Student: A binder has to repay the cost of stripping water from its target, and this site mixes greasy side chains with polar and charged groups. What chemistry suits it? The target is a bacterial C-type lectin domain-containing protein, and the binder is a 64-residue minibinder with three helices.

Target sequence: MLFSIYRRIGLVLGLSLLLVNAAYSYTLLNSTLWSVNGHLYQVYGGSSSWEDAAAFANTVTVPGFYNGYLATVHSADENAVITSLLTLPAWLGGYQPPGELDPNANWRWVSGEPWTYTNWYPGQPNDYLGPGSEQYLVIYTNGMWHDYPQGTRPSFVVELNPVPDPASIVGLGAGLAGLLLRRRKR

Starting binder: MEPPTRDEMLDMIRSALRVVYDQGNVAAIEHVVQFLTEEHGLTDDQFEALFDEALERVAAEVHA

Predicted starting complex, target first:
Amino acid sequence: MLFSIYRRIGLVLGLSLLLVNAAYSYTLLNSTLWSVNGHLYQVYGGSSSWEDAAAFANTVTVPGFYNGYLATVHSADENAVITSLLTLPAWLGGYQPPGELDPNANWRWVSGEPWTYTNWYPGQPNDYLGPGSEQYLVIYTNGMWHDYPQGTRPSFVVELNPVPDPASIVGLGAGLAGLLLRRRKR
Amino acid sequence: MEPPTRDEMLDMIRSALRVVYDQGNVAAIEHVVQFLTEEHGLTDDQFEALFDEALERVAAEVHA
Repeated sequence: MLFSIYRRIGLVLGLSLLLVNAAYSYTLLNSTLWSVNGHLYQVYGGSSSWEDAAAFANTVTVPGFYNGYLATVHSADENAVITSLLTLPAWLGGYQPPGELDPNANWRWVSGEPWTYTNWYPGQPNDYLGPGSEQYLVIYTNGMWHDYPQGTRPSFVVELNPVPDPASIVGLGAGLAGLLLRRRKR
Repeated sequence: MEPPTRDEMLDMIRSALRVVYDQGNVAAIEHVVQFLTEEHGLTDDQFEALFDEALERVAAEVHA
């Protein structure tokens, strides 16, 4: 199937495609810097559970940025930026605590930021497979949110916050201020 | 998890083809193939029918 797909892409779209080896690692599919907040947004593929995606996101490094985290969403404009990058449903950094049986209760961001903005598809979240079955946030390619079970393997979105200019941080407080800004930057 | 609608599946494939066209990153379409066939059980024939329709749409978009 894949060779047929590649040949048809080349013939119909007029592209010369470079084949790359499949690997266990996650693949960066799309990226943008959002000028409004200076944050970098990256979409990865490679069949990841939510927990594995969250762990991988924390290992992502880009010069000039703090380490990544699964993206958190605080406005319609931020939601639209993320949506524009998607080719599949994607994990975001929203979750419910273990043991929560009400699909609407106790949603949290991995960043610890307040849970205020939402864009649930009508009737979501719903724990489609039963109470407590879908405790993790997914954004669809239309920008609307669903709750998914941990073992589902969509894409995922990594957000990275810029490190402040060192000239803006004075003396012995530079490292501490950077840590505090990273915890409270939203 | 609710199954994707036909229109959602078409949009996934179209979006991936735009990433391939704009950036050359073929992994985007490979991951859509994997998701629809492995997570949602599309047969090769079912996927290829959607793919042909999405490819026609993208061709019209990029050659306009």

Tutor: All the structures and outcomes here are computed rather than measured, so real binding may differ. Each candidate is compared with the parent sequence, meaning the best design so far.

Student: Binder E30, in helix 2, hydrogen-bonds to target Y6 and rests against it, while binder E39 grazes target T152 and R153. Does E30Q with E39K favour or disfavour binding?

Tutor: It disfavours predicted binding, so the parent sequence stays. No reliable pose emerges. Lysine near target R153 may be repelled, but neither substitution is tested alone.

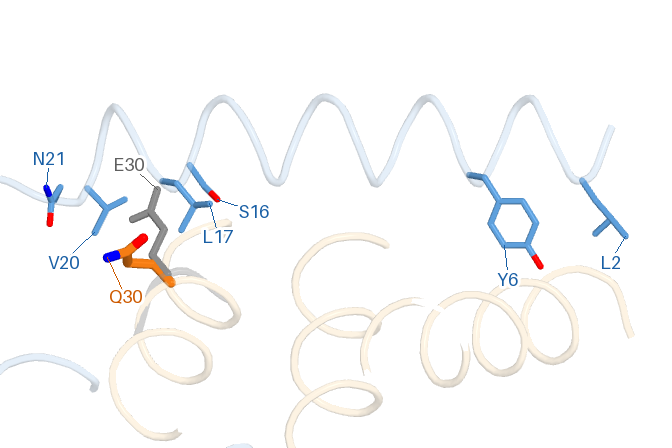
E30Q near target L2, Y6 and L17, with the old side chain gray, the new one orange and target residues blue. The close-ups each come from a single predicted structure, whose polar contacts are dashed; a bond that most other predictions lack is treated as absent in the text.

Student: Binder H31, in helix 2, lies against target G45 and G46. Is H31P a good idea or a bad one?

Tutor: Neither, really. Predicted binding holds about steady, and the parent sequence stays. The candidate's placement is uncertain, so this is weak evidence that proline, usually a helix breaker, fits here.

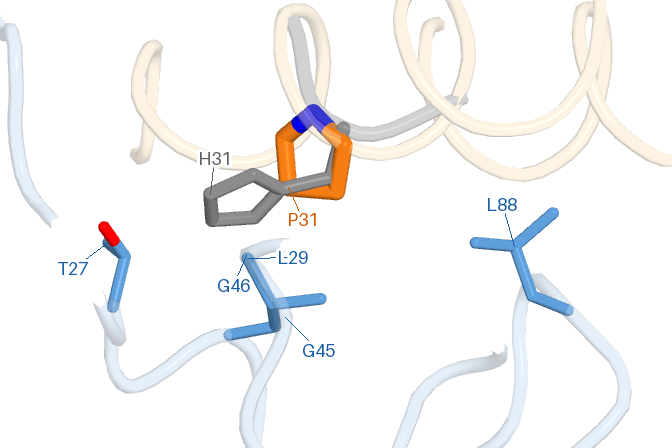
H31P beside target L29, G45 and G46.

Student: In helix 2, binder V32 touches target T87 and L88, and binder F35 nestles among target L88, P89, R153 and P154. Assume V32A and F35N are introduced. Is binding predicted to drop?

Tutor: Yes, it is predicted to drop. There is no dependable pose, but both substitutions remove nonpolar surface that probably covers target L88.

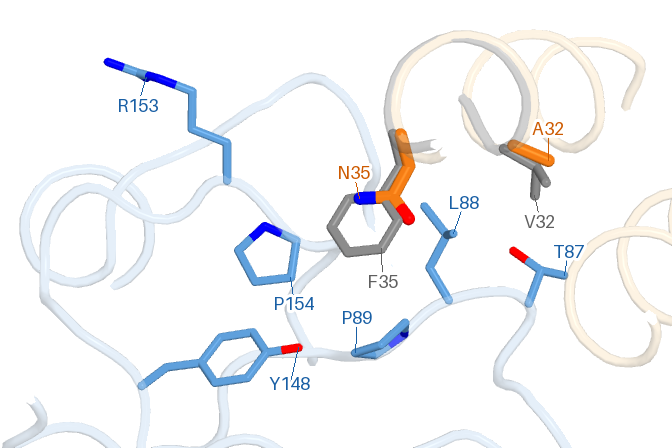
V32A and F35N laid onto the parent sequence's pose, near target T87, L88, P89 and P154.

Student: In helix 1, binder M12 touches target L88 and P89, and binder V20 brushes target I9, L15 and L17. Tell me what M12F with V20I does to affinity.

Tutor: It raises predicted affinity, and both enter the parent sequence. F12 keeps methionine's partners and adds target Y140 and T141, while I20 settles against target I9. Binder I29 also gains target I5 and Y6. The larger hydrophobic groups plausibly fill space better, though the credit cannot be divided.

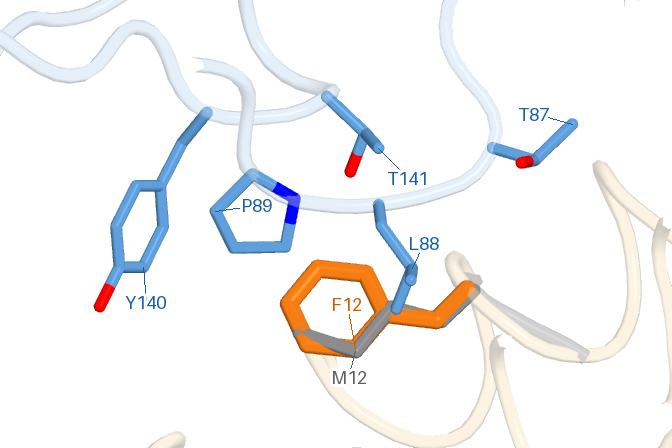
M12F among target L88, P89, Y140 and T141.

Student: Binder E8 touches target Y140, and binder V26 touches target L17 and V20, with a backbone hydrogen bond to target Y6. Binder Q34 bonds to target S47, and binder F51, in helix 3, covers target I5, R8 and I9. Do E8Q, V26R, Q34K and F51N together favour binding?

Tutor: They strongly disfavour it in the prediction, leaving no trustworthy pose. Putting charged or polar groups into the greasy contacts at binder positions 26 and 51 is a likely cost.

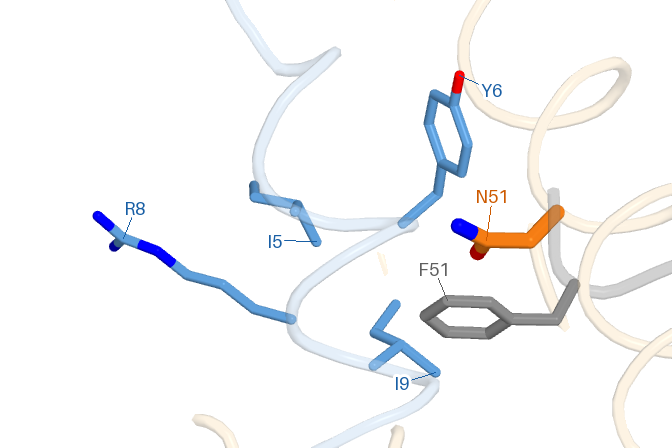
F51N beside target I5, R8 and I9.

Student: Binder E2, in the opening loop, hydrogen-bonds to target Q124 and N126 and touches Y128. Binder F35 still sits among target L88, P89, R153 and P154. E2D with F35V: good idea or bad?

Tutor: Bad idea; predicted binding drops sharply. The pose is unresolved, but aspartate may be too short for those bonds, and valine too small to replace the ring.

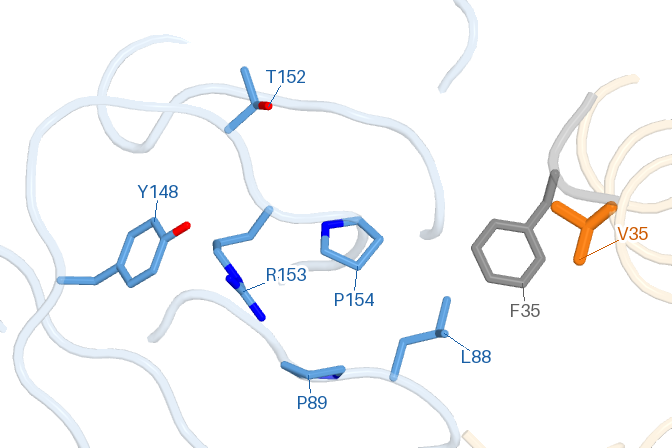
F35V near target L88, P89, R153 and P154.

Student: Binder S15, in helix 1, touches target T87. Suppose S15R is introduced. Is binding predicted to drop?

Tutor: No, it is predicted to rise, and R15 joins the parent sequence. It lies along target T87 and T141 and hydrogen-bonds to the backbone of target T83, L86 and T141. Arginine's length and several donors probably let it reach carbonyls that serine cannot.

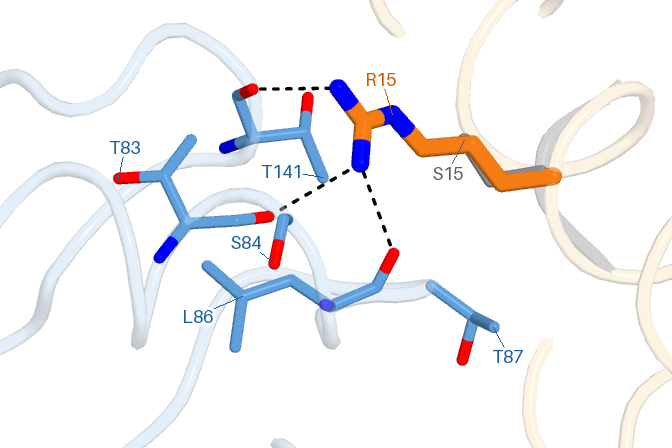
S15R beside target T83, L86, T87 and T141.

Student: Binder H31 now touches target L29, G45 and G46 and bonds to the G46 backbone, while binder Q34 bonds to target S47. What does H31V with Q34E do to affinity?

Tutor: It lowers predicted affinity greatly. V31 keeps target L29 and G45 but loses G46, and E34 only skims target S47. A salt bridge from binder E39 to target R153 also goes. These polar losses may contribute.

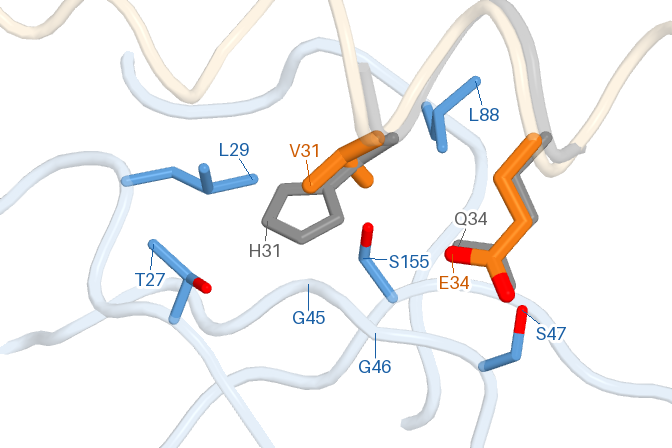
H31V and Q34E near target L29, G45, G46 and S47.

Student: Binder F35 contacts target L88, P89, R153 and P154, and binder E39 has that salt bridge. Comment on whether F35L with E39D favours binding.

Tutor: It heavily disfavours modelled binding. L35 retains only target P89 and P154. D39 touches target T152 and bonds to the R153 backbone, without the salt bridge. Both substitutions look conservative, yet the smaller side chains seem to lack the reach.

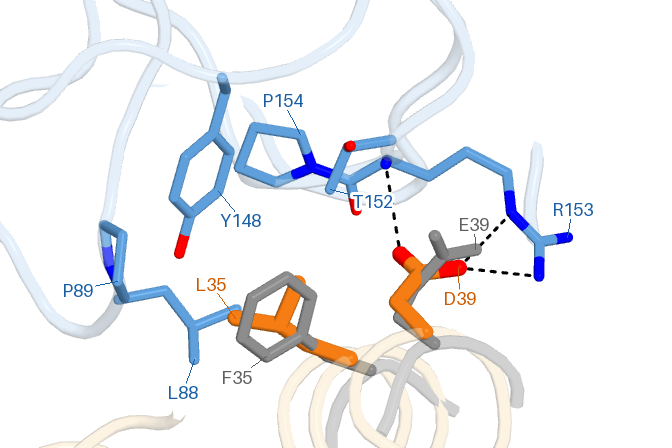
F35L and E39D among target P89, T152, R153 and P154.

Student: Binder M1 touches target Y148 and T152, and its backbone bonds to target E134. Binder F12 contacts target L88, P89 and T141. Is M1R with F12Y a good idea?

Tutor: A bad one; computed binding drops. Both positions keep their partners, so the contacts do not explain it.

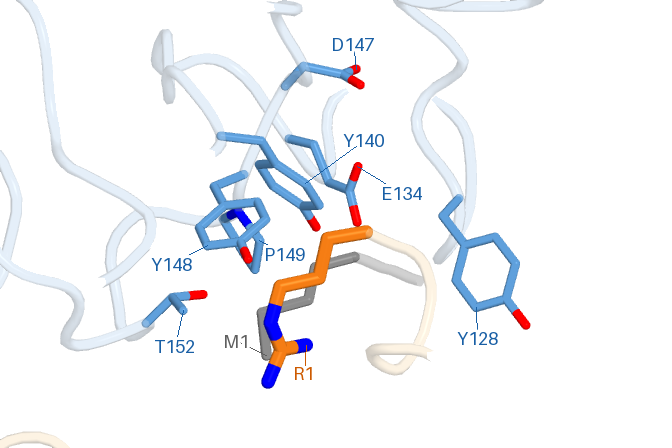
M1R near target E134, Y148 and T152.

Student: Binder R15 bonds to the backbone of target T83, L86 and T141, and binder D44, in helix 3, touches the target's M1. With R15Q and D44A, is binding predicted to drop?

Tutor: Yes, it is predicted to drop steeply. Q15 merely rests on target T87, and A44 hardly reaches target M1. Losing arginine's hydrogen bonds is a likely cause, though it is not isolated here.

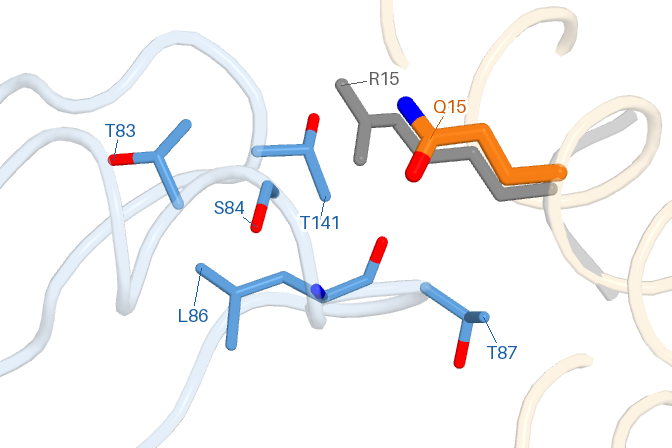
R15Q beside target T83, L86, T87 and T141.

Student: Binder V19, in helix 1, grazes target L29, N30 and T87, while binder F51 covers target I5, R8 and I9. Tell me what V19I with F51A does to affinity.

Tutor: It lowers expected affinity. I19 meets target T87 more closely, but A51 keeps only target I5. The missing ring probably outweighs that gain and new helix 3 contacts with target L2 and S4.

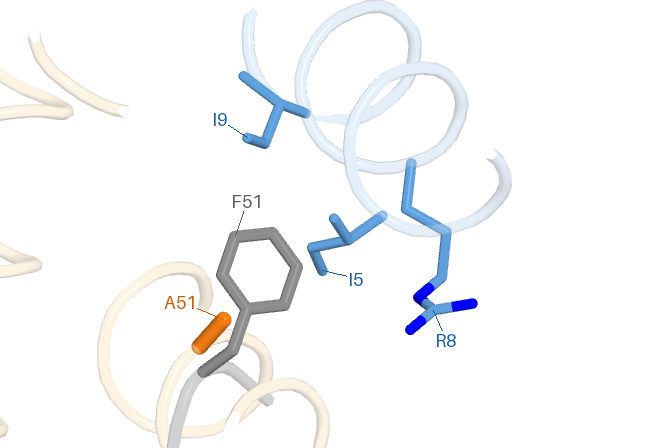
F51A next to target I5, R8 and I9.

Student: Binder R15 has its bonds to the target backbone, and binder E38, in helix 2, forms a salt bridge with target R153. Does R15D with E38K favour or disfavour binding?

Tutor: It strongly disfavours predicted binding. D15 touches only target T87, and K38 finds no lasting partner. Either charge reversal could hurt: aspartate cannot donate hydrogen bonds to carbonyls, and lysine cannot form a salt bridge with arginine.

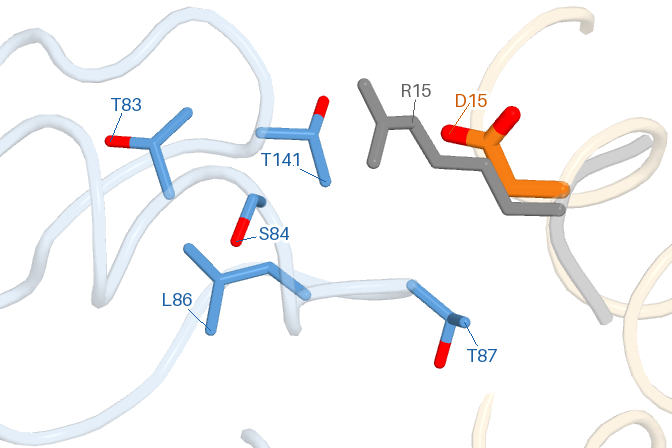
R15D near target T83, L86, T87 and T141.

Student: Binder H31 still contacts target L29, G45 and G46, including that backbone bond. H31V alone: good idea or bad?

Tutor: Bad idea; predicted binding falls a long way. V31 touches only target G45, and binder V26 loses its packing against target Y6. The lost contacts may matter, but proline also lacks histidine's donor and comes out about level, so the hydrogen bond is an incomplete explanation.

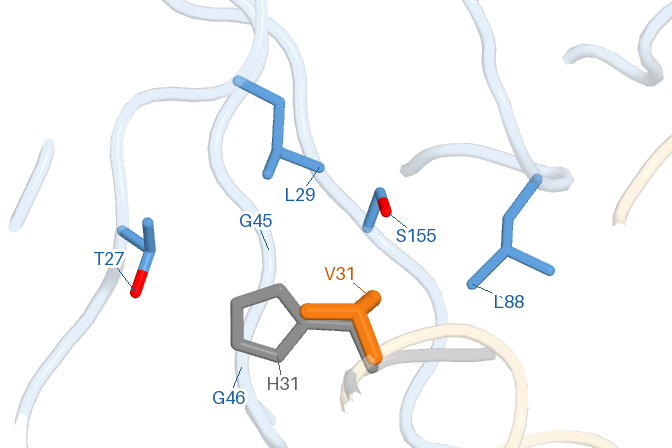
H31V beside target L29, G45 and G46.

Student: Binder F12 contacts target L88, P89 and T141, and binder V32 also meets target L88. Assume F12V and V32F. Is binding predicted to drop?

Tutor: Yes, a large drop is predicted, with no credible pose. Swapping the large and small side chains might leave a gap at binder position 12 and crowd position 32.

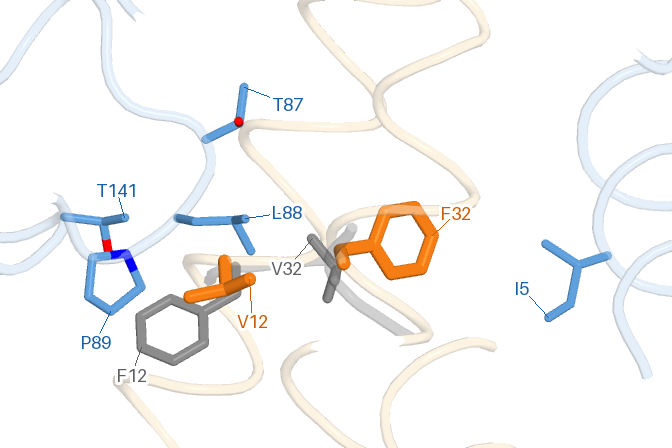
F12V and V32F around target L88, P89 and T141.

Student: Binder P4, in the opening loop, has no stable contact, and binder A16 brushes target T87. Binder A27 touches target T27, and binder H31 meets target L29, G45 and G46. What do P4F, A16S, A27L and H31V do to affinity?

Tutor: They raise predicted affinity, and all four enter the parent sequence. F4 reaches target P89 and Y140, and L27 spans target V20 and T27. S16 still only brushes target T87, and V31 keeps just target G45. Since H31V alone is predicted to hurt, its companions apparently compensate, perhaps through the added hydrophobic contacts.

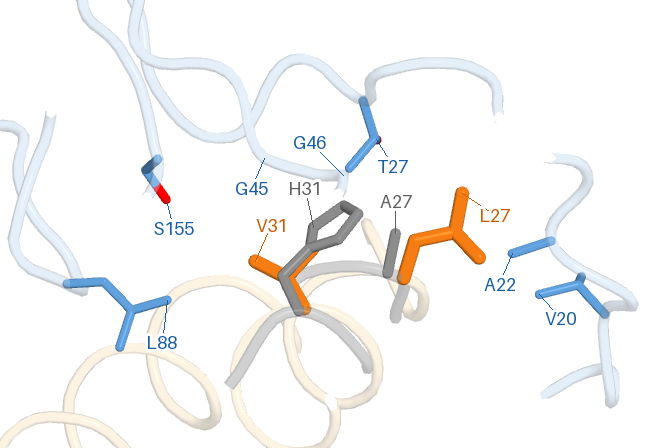
H31V and A27L near target V20, T27 and G45.

Student: Binder D11 grazes target T141, and binder H63 grazes target V12. Binder F35 sits among target L88, P89, R153 and P154, while binder L55, in helix 3, covers target R8, V12 and L13. Do D11N, F35H, L55F and H63N favour binding?

Tutor: They greatly disfavour modelled binding, and the binder shifts position. H35 touches target L88 and bonds to the R153 backbone but loses both prolines. F55 and N63 make no lasting contact, and N11 remains marginal. Poorer packing at positions 35 and 55 is plausible, though the shift blurs the cause.

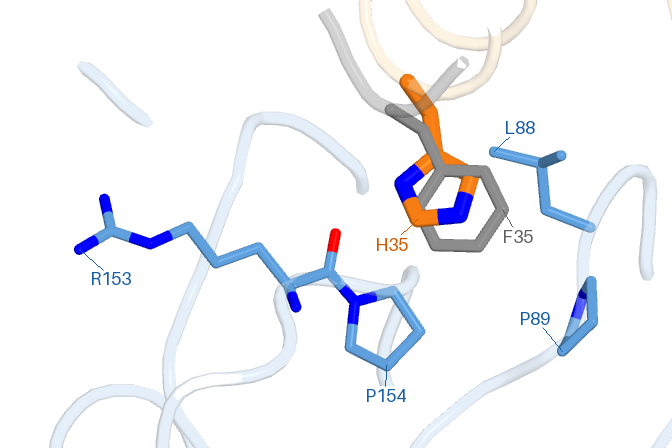
F35H among target L88, P89, R153 and P154.

Student: Binder Q34 now only skims target S47, and binder V58, in helix 3, touches target L13. Q34N with V58F: good idea or bad?

Tutor: Good idea; predicted affinity rises, and both are kept. N34 has no steady partner, F58 rests on target L13, and binder R15 gains a bond to the target T141 backbone. The ring may cover the leucine more fully, but neither substitution is isolated.

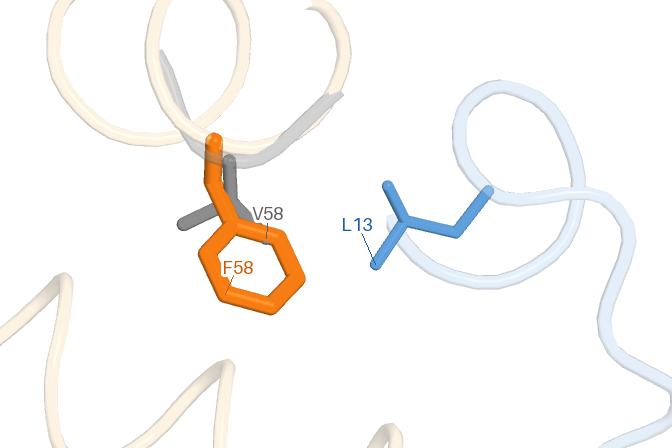
V58F beside target L13.

Student: Which design comes out best overall?

Tutor: That last candidate, which is predicted to bind far better than the start. It carries P4F, M12F, S15R, A16S, V20I, A27L, H31V, Q34N and V58F, and its interface is modelled with confidence.

Final binder: MEPFTRDEMLDFIRRSLRVIYDQGNVLAIEVVVNFLTEEHGLTDDQFEALFDEALERFAAEVHA

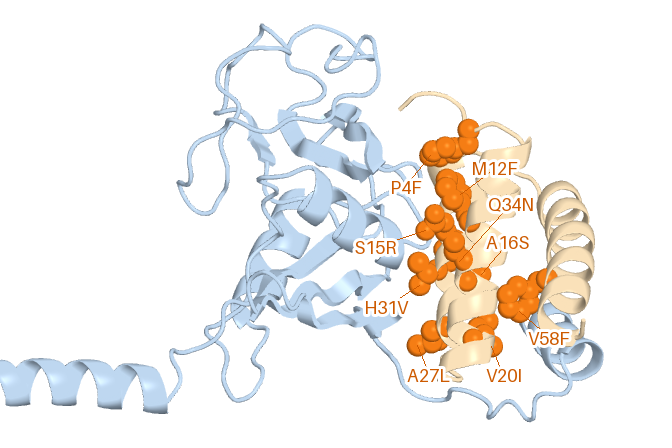
The final complex, with the target pale blue, the binder pale orange and side chains that differ from the start as orange spheres.

Student: So what does this target want from a binder?

Tutor: The predictions favour hydrophobic cover over two patches. Binder F4, F12, V32 and F35 surround target L88 and P89. Binder L17, I20, I29, F47, F51, L55 and F58 line the target helix bearing I5, I9 and L13. Binder L27 adds contact with target Y24 and T27 in the final model.

They also favour polar side chains with enough reach. The clearest case is arginine at binder position 15, donating hydrogen bonds to the target backbone. Glutamates at binder positions 2, 30 and 39 meet target Q124, Y6 and R153 respectively, though the evidence for them comes from combined substitutions.

The predictions argue against shrinking the rings at binder positions 12, 35 and 51, replacing R15, putting polar groups into greasy contacts, or placing lysine near target R153. Valine at binder position 31 is disfavoured alone, so its presence in the best design is no reason to copy it without its companions.